A binding site made of helices offers a partner an awkward mixture: greasy side chains that favor burial lie beside charged and polar ones that are costly to pull away from water. The site considered here, on the flagellar protein FliJ, posed that problem to a 65-residue minibinder. All structures and effects described below are predictions from a structural model, plausible but untested by experiment.

The target sequence was: MNKIKKEIRLFRLLEKLKKRDLYNHLNNVNLLNEELEKTNQLLSKINNIIQENTEKTDNNILGATFKNKSKVINIMSKQKHIAENKKGFLLEQKNKTDLEIAKIFIQKDKIEKKVHNKKLEFGEFQDLKLEITNRNFKKN

The starting binder was: SPKREEAERLIEEAARILEAAGVSEFHRELFKQWARYYIRQTGGYEAFDPSDIADALLFFLAISQ

Predicted structure:
């Protein structure tokens, strides 16, 4: 009898811990989305700078101006490569966290079913106990 | 490997710089995991150059602006 109640309390504790893990993962996804947005905004700025320095502006291009534009394109292309790598990393981390969230939902469902079954088991045991008491009470 | 040990040492040193700058534990761990990912994507630990960590650190700090 005490064993069934202890098992229910243990599963409730485990459910609470899984809920805490879920909240932590949801917060991490929010932080990852923020980092992705910052990275995308930076990529947009980098692409604009590259486009501005790639377009031919007129027929009077100066040699020093052309050399400076080529240096800007080279620097920005390196920064673009780094930013695209970070974006790929962040998407991978988000996918991993989303999978962990899905696992927690599955685990929570299993715990809820175990608690439900243990409550039914406890109710059946109480009903049997009452039935035995009634038989004993009716005896002479 | 000596190259892997050097990379991990430099990654930890960069994380300490981020800590001194007030960067959160979440973002410091994110940086370390990203730095390892970056090394793997750019030729692995045997092709590792310390400037890769410096570039990653500077890029990470620039985004904080």
């Amino acid at each position: 009898m005490n064993k069934i109640k202890k098992e229910i309390r243990l599963f409730r504790l485990l459910e609470k811990l899984k809920k805490r893990d879920l909240y932590n993962h949801l917060n991490n996804v929010n932080l990852l989305n923020e980092e992705l947005e910052k990275t995308n905004q930076l990529l947009s700025k980098i692409n604009n700078i590259i486009q501005e320095n790639t377009e031919k502006t007129d027929n009077n291009i100066l040699g020093a101006t052309f050399k400076n534009k080529s240096k800007v394109i080279n620097i920005m292309s390196k920064q673009k490569h780094i930013a695209e790598n970070k974006k790929g990393f962040l998407l991978e981390q988000k996918n991993k966290t989303d999978l962990e969230i899905a696992k927690i939902f599955i685990q929570k469902d299993k715990i809820e079913k175990k608690v439900h079954n243990k409550k039914l088991e406890f109710g059946e045991f109480q009903d049997l106990k009452l039935e035995i008491t009634n038989r004993n009470f009716k005896k002479n | 490997s000596p190259k892997r040990e050097e990379a991990e040492r430099l990654i930890e040193e960069a994380a300490r710089i981020l800590e001194a700058a007030g960067v959160s534990e979440f973002h410091r761990e994110l940086f370390k995991q990203w730095a390892r990912y970056y090394i793997r994507q750019t030729g692995g630990y045997e092709a590792f150059d310390p400037s890769d960590i410096a570039d990653a650190l500077l890029f990470f700090l620039a985004i904080s602006q």

The binder met the target with its second helix (including F26, H27, L30, Q33, W34, Y37 and Y38) and its third (including D55, F59 and I63). Each candidate was made by mutating the running best, initially this starting binder.

The first candidate combined F26T, H27R and L30I. F26 had touched target N28, L31 and L32, H27 had hydrogen-bonded to target E35, and L30 had rested against target L32, F89 and L90. In the model, the variant looked like a far worse binder than the running best. It could not be placed reliably, and no single mutation could be blamed.

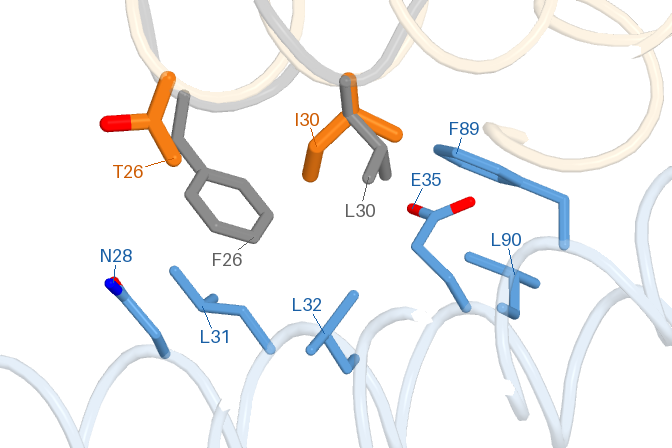
L30I and F26T overlaid on the earlier pose near target N28, L31, L32 and F89, with old side chains gray, new ones orange and target residues blue. Dashes in these pictures mark polar contacts in a single prediction; the description keeps to bonds found in a majority of the models.

The next candidate joined F26W and L30V with Y37M, which replaced a tyrosine lying against target N85 and F89. It showed much poorer predicted binding. With no trustworthy pose, the contacts could not explain why.

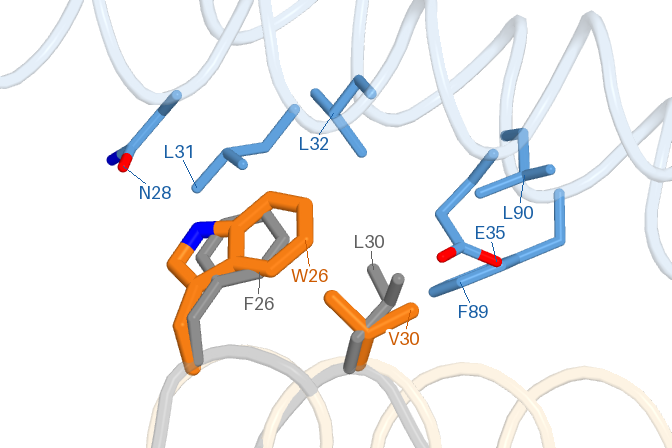
F26W and L30V overlaid on the earlier pose, near target L31, L32, F89 and L90.

F26W was then tried alone, enlarging the ring beside target N28, L31 and L32. What it did to predicted binding was improve it, and it was carried forward. The tryptophan kept target L31 and L32, reached E35 and hydrogen-bonded to N28. Meanwhile binder L30 traded target L32 for E35, and binder Y37 picked up target G88. An indole offers both a broad face and an NH donor, which probably suited this partly polar patch. The previous loss therefore seemed to involve L30V, Y37M or both.

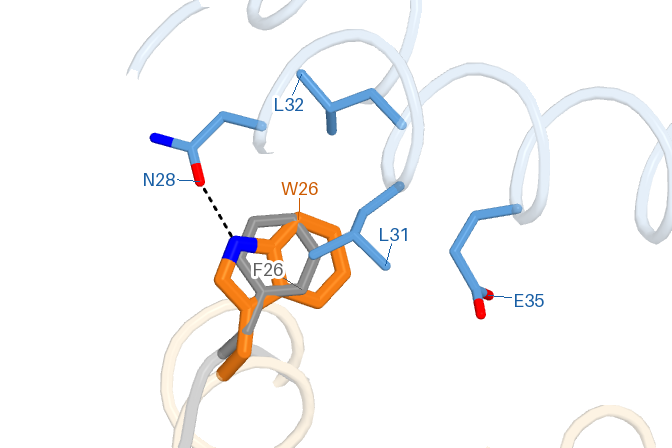
F26W beside target N28, L31, L32 and E35.

L30F put a ring where leucine had contacted target E35, F89 and L90. The modelled variant looked like a much worse binder than the running best. The phenylalanine touched target L32, K86, F89 and L90, so lack of contact was not the explanation. Perhaps a rigid, bulky ring fitted this central position less comfortably.

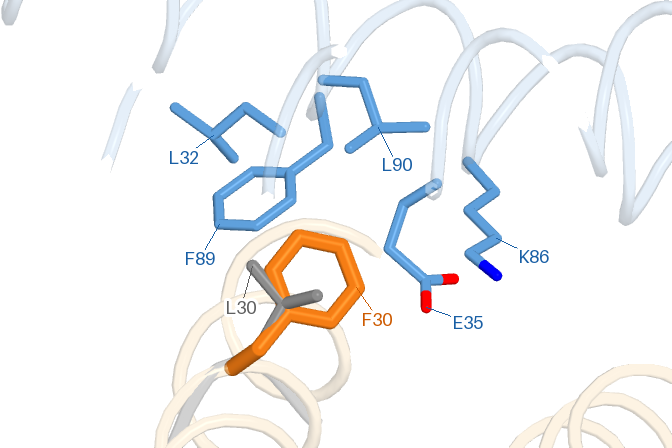
L30F among target L32, E35, K86, F89 and L90.

Y38E, D55M and F59Y came together. Y38 had leaned on target I82 and N85, D55 had formed a salt bridge with target K78, and F59 had covered the patch around target L42 and I82. The variant showed far poorer computed binding and had no dependable pose. Removing a charge pair and bringing polar groups near hydrophobic surface could each have contributed.

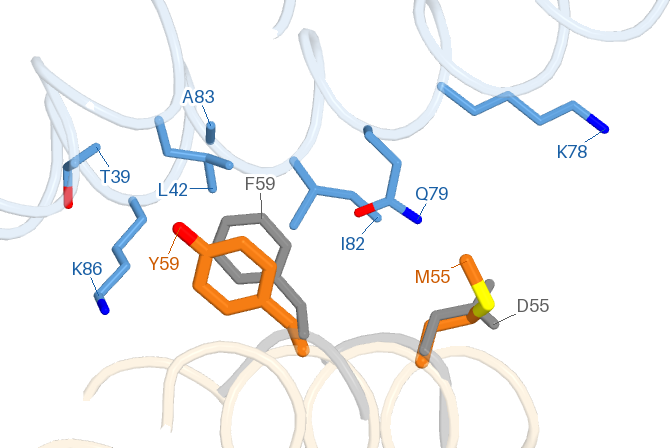
F59Y and D55M near target L42, K78, I82 and K86.

Q33R lengthened a side chain that lay against target F89 and made it positive. Its predicted effect on binding was essentially nothing, and it was not kept. The arginine retained that contact and added a hydrogen bond to target Q93, while binder H27 lost its packing against target E35. An exposed hydrogen bond often gains little, because water already satisfies both partners.

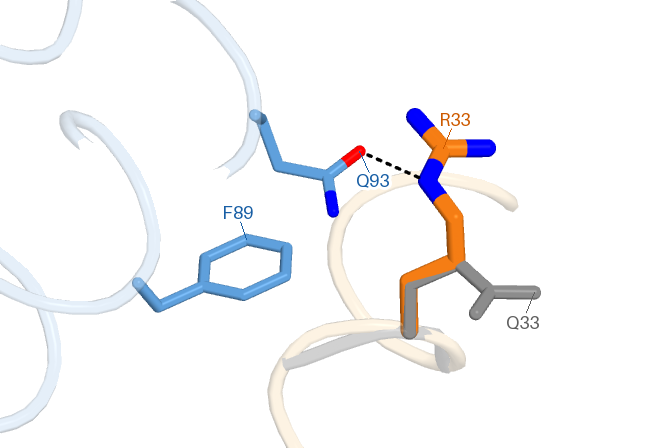
Q33R with target F89 and Q93.

Y37L exchanged the tyrosine spanning target N85, G88 and F89 for a branched aliphatic side chain. This looked like a far worse binder in the prediction, with no settled placement. Hydrophobicity alone was apparently insufficient here.

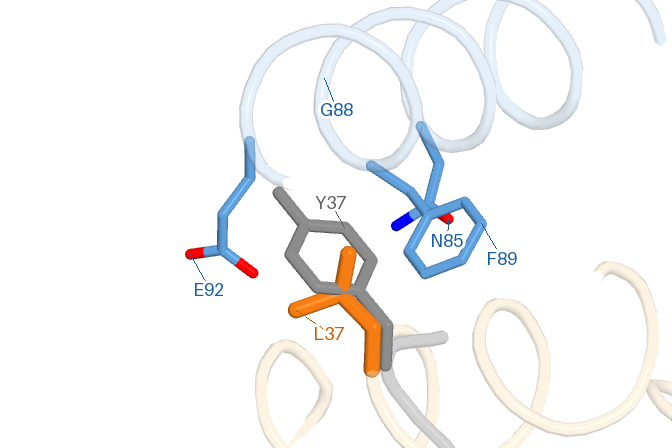
Y37L overlaid on the earlier pose, near target N85, G88, F89 and E92.

H27R, now alone, replaced the histidine hydrogen-bonded to target E35. The variant showed much poorer predicted binding, and its pose was uncertain. Arginine beside glutamate sounds attractive, but charges pair well only when geometry allows, and the longer side chain may not have fitted.

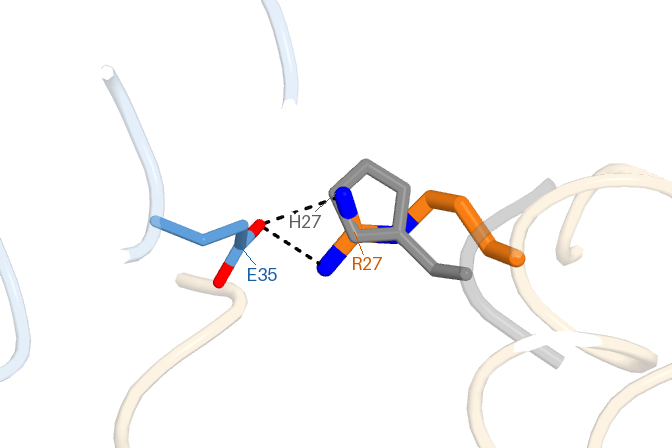
H27R beside target E35.

Another candidate combined L30F, Q33S and D55H. L30 had touched target E35, F89 and L90, Q33 had also met F89, and D55 had paired with target K78. What the trio did to modelled binding was reduce it sharply. F30 made the same contacts as before, S33 still reached target F89, and H55 lay against target K78 and I82, while binder D52 took over the salt bridge. Given its effect alone, L30F may have been enough to cause the loss.

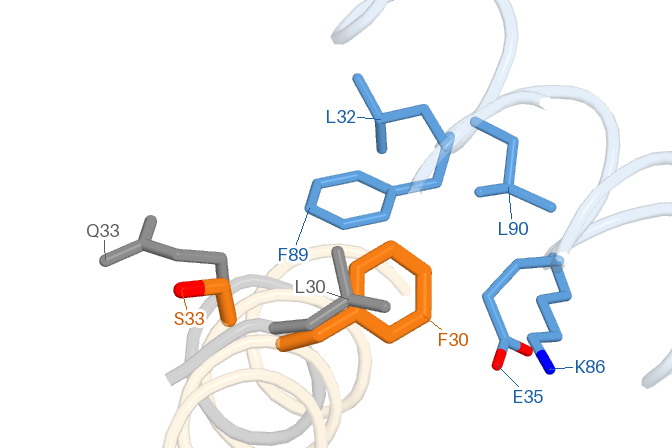
L30F and Q33S near target L32, K86, F89 and L90.

H27N, Y37V and I63L altered the histidine at target E35, the tyrosine over target N85, G88 and F89, and an isoleucine touching target K38 and T39. The variant looked like a much worse binder in the model, which found no convincing arrangement for it. Two of these positions had already proved sensitive, but their shares could not be separated.

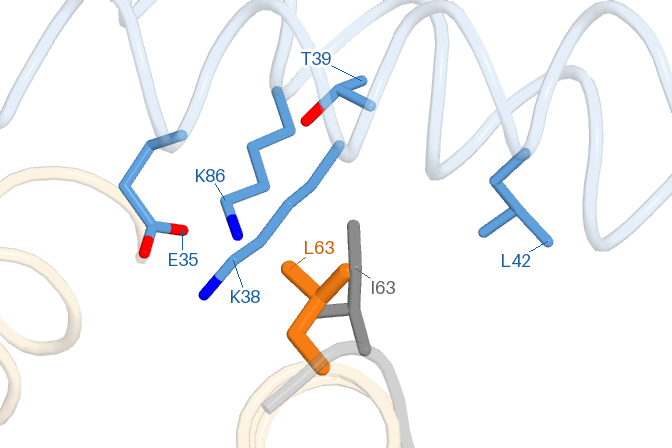
I63L overlaid on the earlier pose, near target K38, T39 and L42.

Y37E placed a carboxylate where the ring had covered target N85, G88 and F89. It showed far poorer computed binding and no reliable pose. Loss of the ring was a likely cause, possibly compounded by repulsion from nearby target E92.

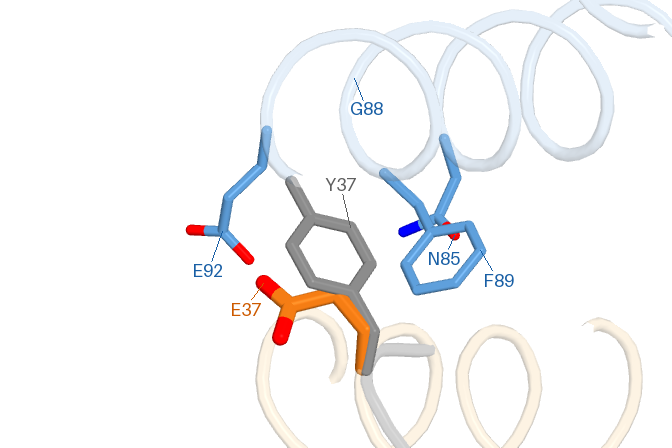
Y37E overlaid on the earlier pose, near target N85, G88, F89 and E92.

H27A, Q33Y and F60Y changed residues that had contacted target E35, F89 and K86, respectively, with F60 lying on the binder's third helix. Their predicted effect was to weaken binding greatly. No clear pose emerged, so the loss of the histidine's hydrogen bond was only one possible reason.

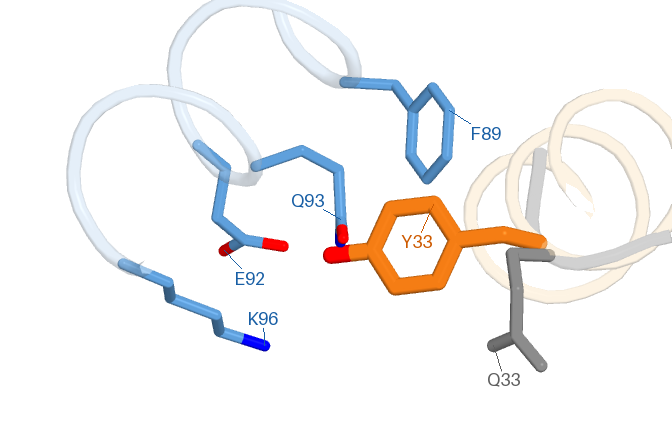
Q33Y overlaid on the earlier pose, near target F89, E92, Q93 and K96.

W34N, T42H and I63M followed. W34 had lain against target I82, K86 and F89 while hydrogen-bonding to N85, T42 on the second helix had made no lasting contact, and I63 had met target K38 and T39. The modelled variant looked like a far worse binder and could not be positioned with confidence. Losing the well-connected tryptophan was a plausible cause, though it was not isolated.

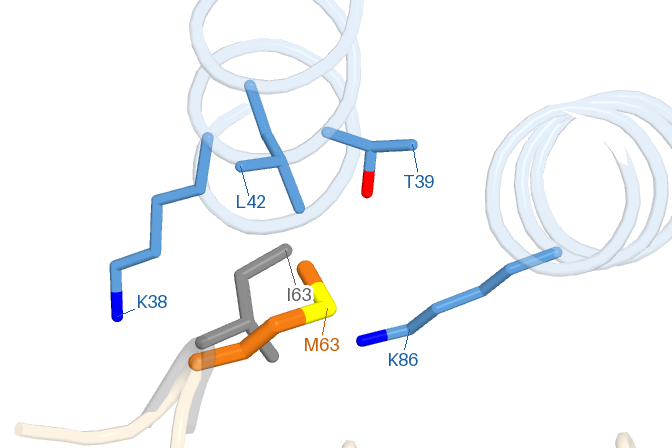
I63M overlaid on the earlier pose, near target K38, T39, L42 and K86.

W26F, F31W and W34F swapped aromatic rings along the second helix. W26 and W34 had hydrogen-bonded to target N28 and N85, respectively, whereas F31 had no consistent target partner. The variant showed much poorer predicted binding, with an unresolved pose. Phenylalanine cannot make those hydrogen bonds, and added bulk at position 31 might also have disturbed the binder itself.

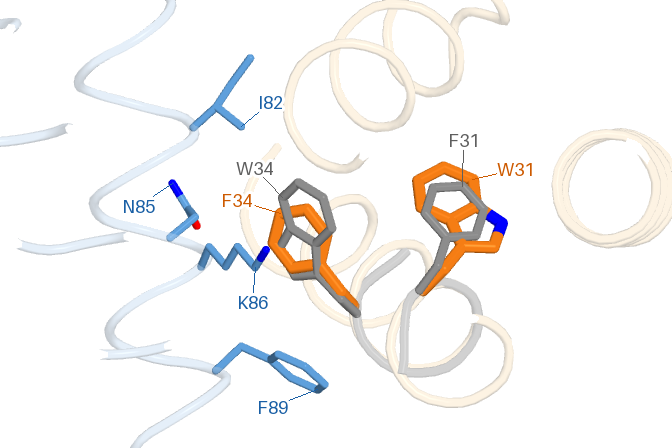
W34F and F31W with target I82, N85, K86 and F89.

Y37F removed only the hydroxyl from the tyrosine over target N85, G88 and F89. What this did to computed binding was reduce it, though less severely than leucine or glutamate had. The ring still met target N85 and F89 but no longer G88. This suggested that the ring did much of the work and that the hydroxyl added useful reach or polarity.

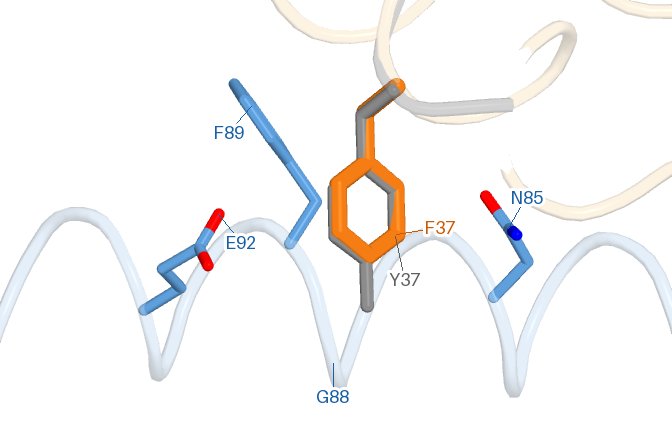
Y37F beside target N85, G88, F89 and E92.

Y37M offered the same three target residues a flexible, sulfur-containing chain. It looked like a much worse binder in the prediction and lacked a credible pose. Methionine probably could not reproduce the flat face of a ring, which may also explain the loss when it accompanied F26W and L30V.

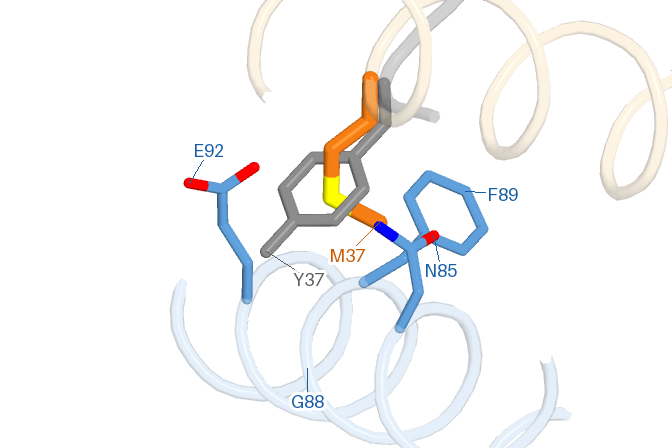
Y37M overlaid on the earlier pose, near target N85, G88, F89 and E92.

W26F, P50A and F60Q were tried together. W26 had engaged target N28, L31, L32 and E35, P50 on the third helix had no persistent target contact, and F60 had rested on target K86. The variant showed better predicted binding and became the running best with all three mutations. Q60 hydrogen-bonded to both target E35 and K86, F26 returned to its original contacts, and A50 stayed out of the interface. Binder D55 gained target I82, F59 gained target T39 and L30 moved back from target E35 to L32, while binder H27 and Y37 lost their packing on target E35 and G88, respectively.

A glutamine amide can donate to a carboxylate and accept from a lysine, so it plausibly suited this charged pair better than a phenyl ring. Alanine might also have favored the helix, and the two effects were not separated. Since W26F undid an earlier gain, it was an unlikely source of the improvement.

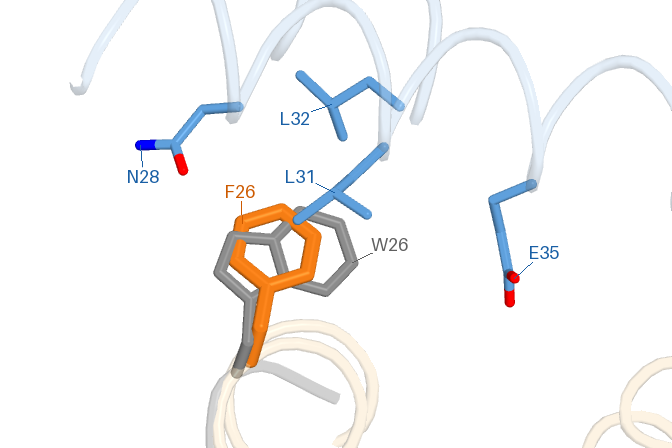
W26F beside target N28, L31, L32 and E35.

On this new background, Y37N put a small amide in place of the ring touching target N85 and F89. Its predicted effect was a steep fall in binding. The asparagine reached only target F89, and binder I63 lost contact with target K86. Polarity without a ring seemed no more adequate than hydrophobicity without one.

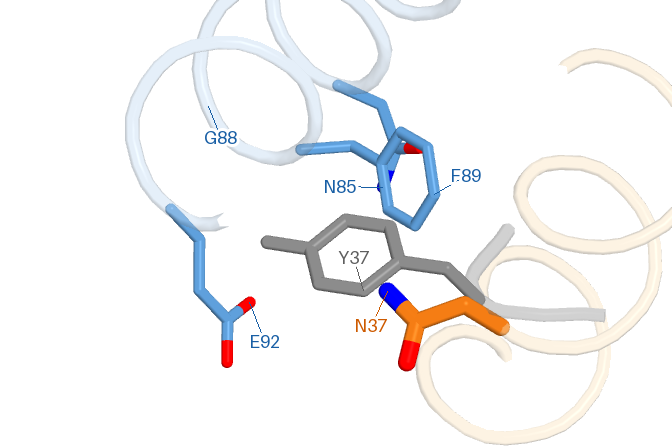
Y37N beside target N85, G88, F89 and E92.

The best design overall was the one produced by W26F, P50A and F60Q. Because position 26 had reverted, it differed from the start only by P50A and F60Q, and that pair was enough to make its predicted binding far better.

Its sequence was: SPKREEAERLIEEAARILEAAGVSEFHRELFKQWARYYIRQTGGYEAFDASDIADALLFQLAISQ

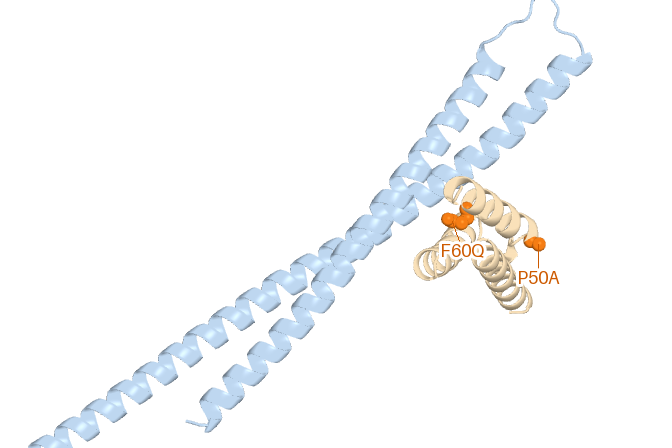
The final complex, with the target pale blue, the binder pale orange and the side chains changed by P50A and F60Q as orange spheres.

Taken together, the predictions favored a largely aromatic and hydrophobic binder face with a few well-placed polar groups. On the second helix, that meant an aromatic at 26 against target L31 and L32, leucine at 30 against target F89 and L90, tryptophan at 34, and tyrosines at 37 and 38 around target I82, N85 and F89. Tryptophan outdid phenylalanine at 26 on the starting background but was never tried alongside A50 and Q60. On the third helix, the favored design used F59 and I63 to cover target L42, D55 to pair with target K78, and Q60 to bridge target E35 and K86.

The predictions disfavored phenylalanine at binder position 30, arginine at 27 and every replacement tried for Y37, especially those without a ring, while position 33 accepted arginine without benefit. The case for keeping binder W34, Y38, D55, F59 and I63 was less direct, resting on their contacts and on candidates with several mutations. Extra contacts did not by themselves improve predicted binding, which seemed to depend on side chains matching both the shape and the polarity of the surface they covered.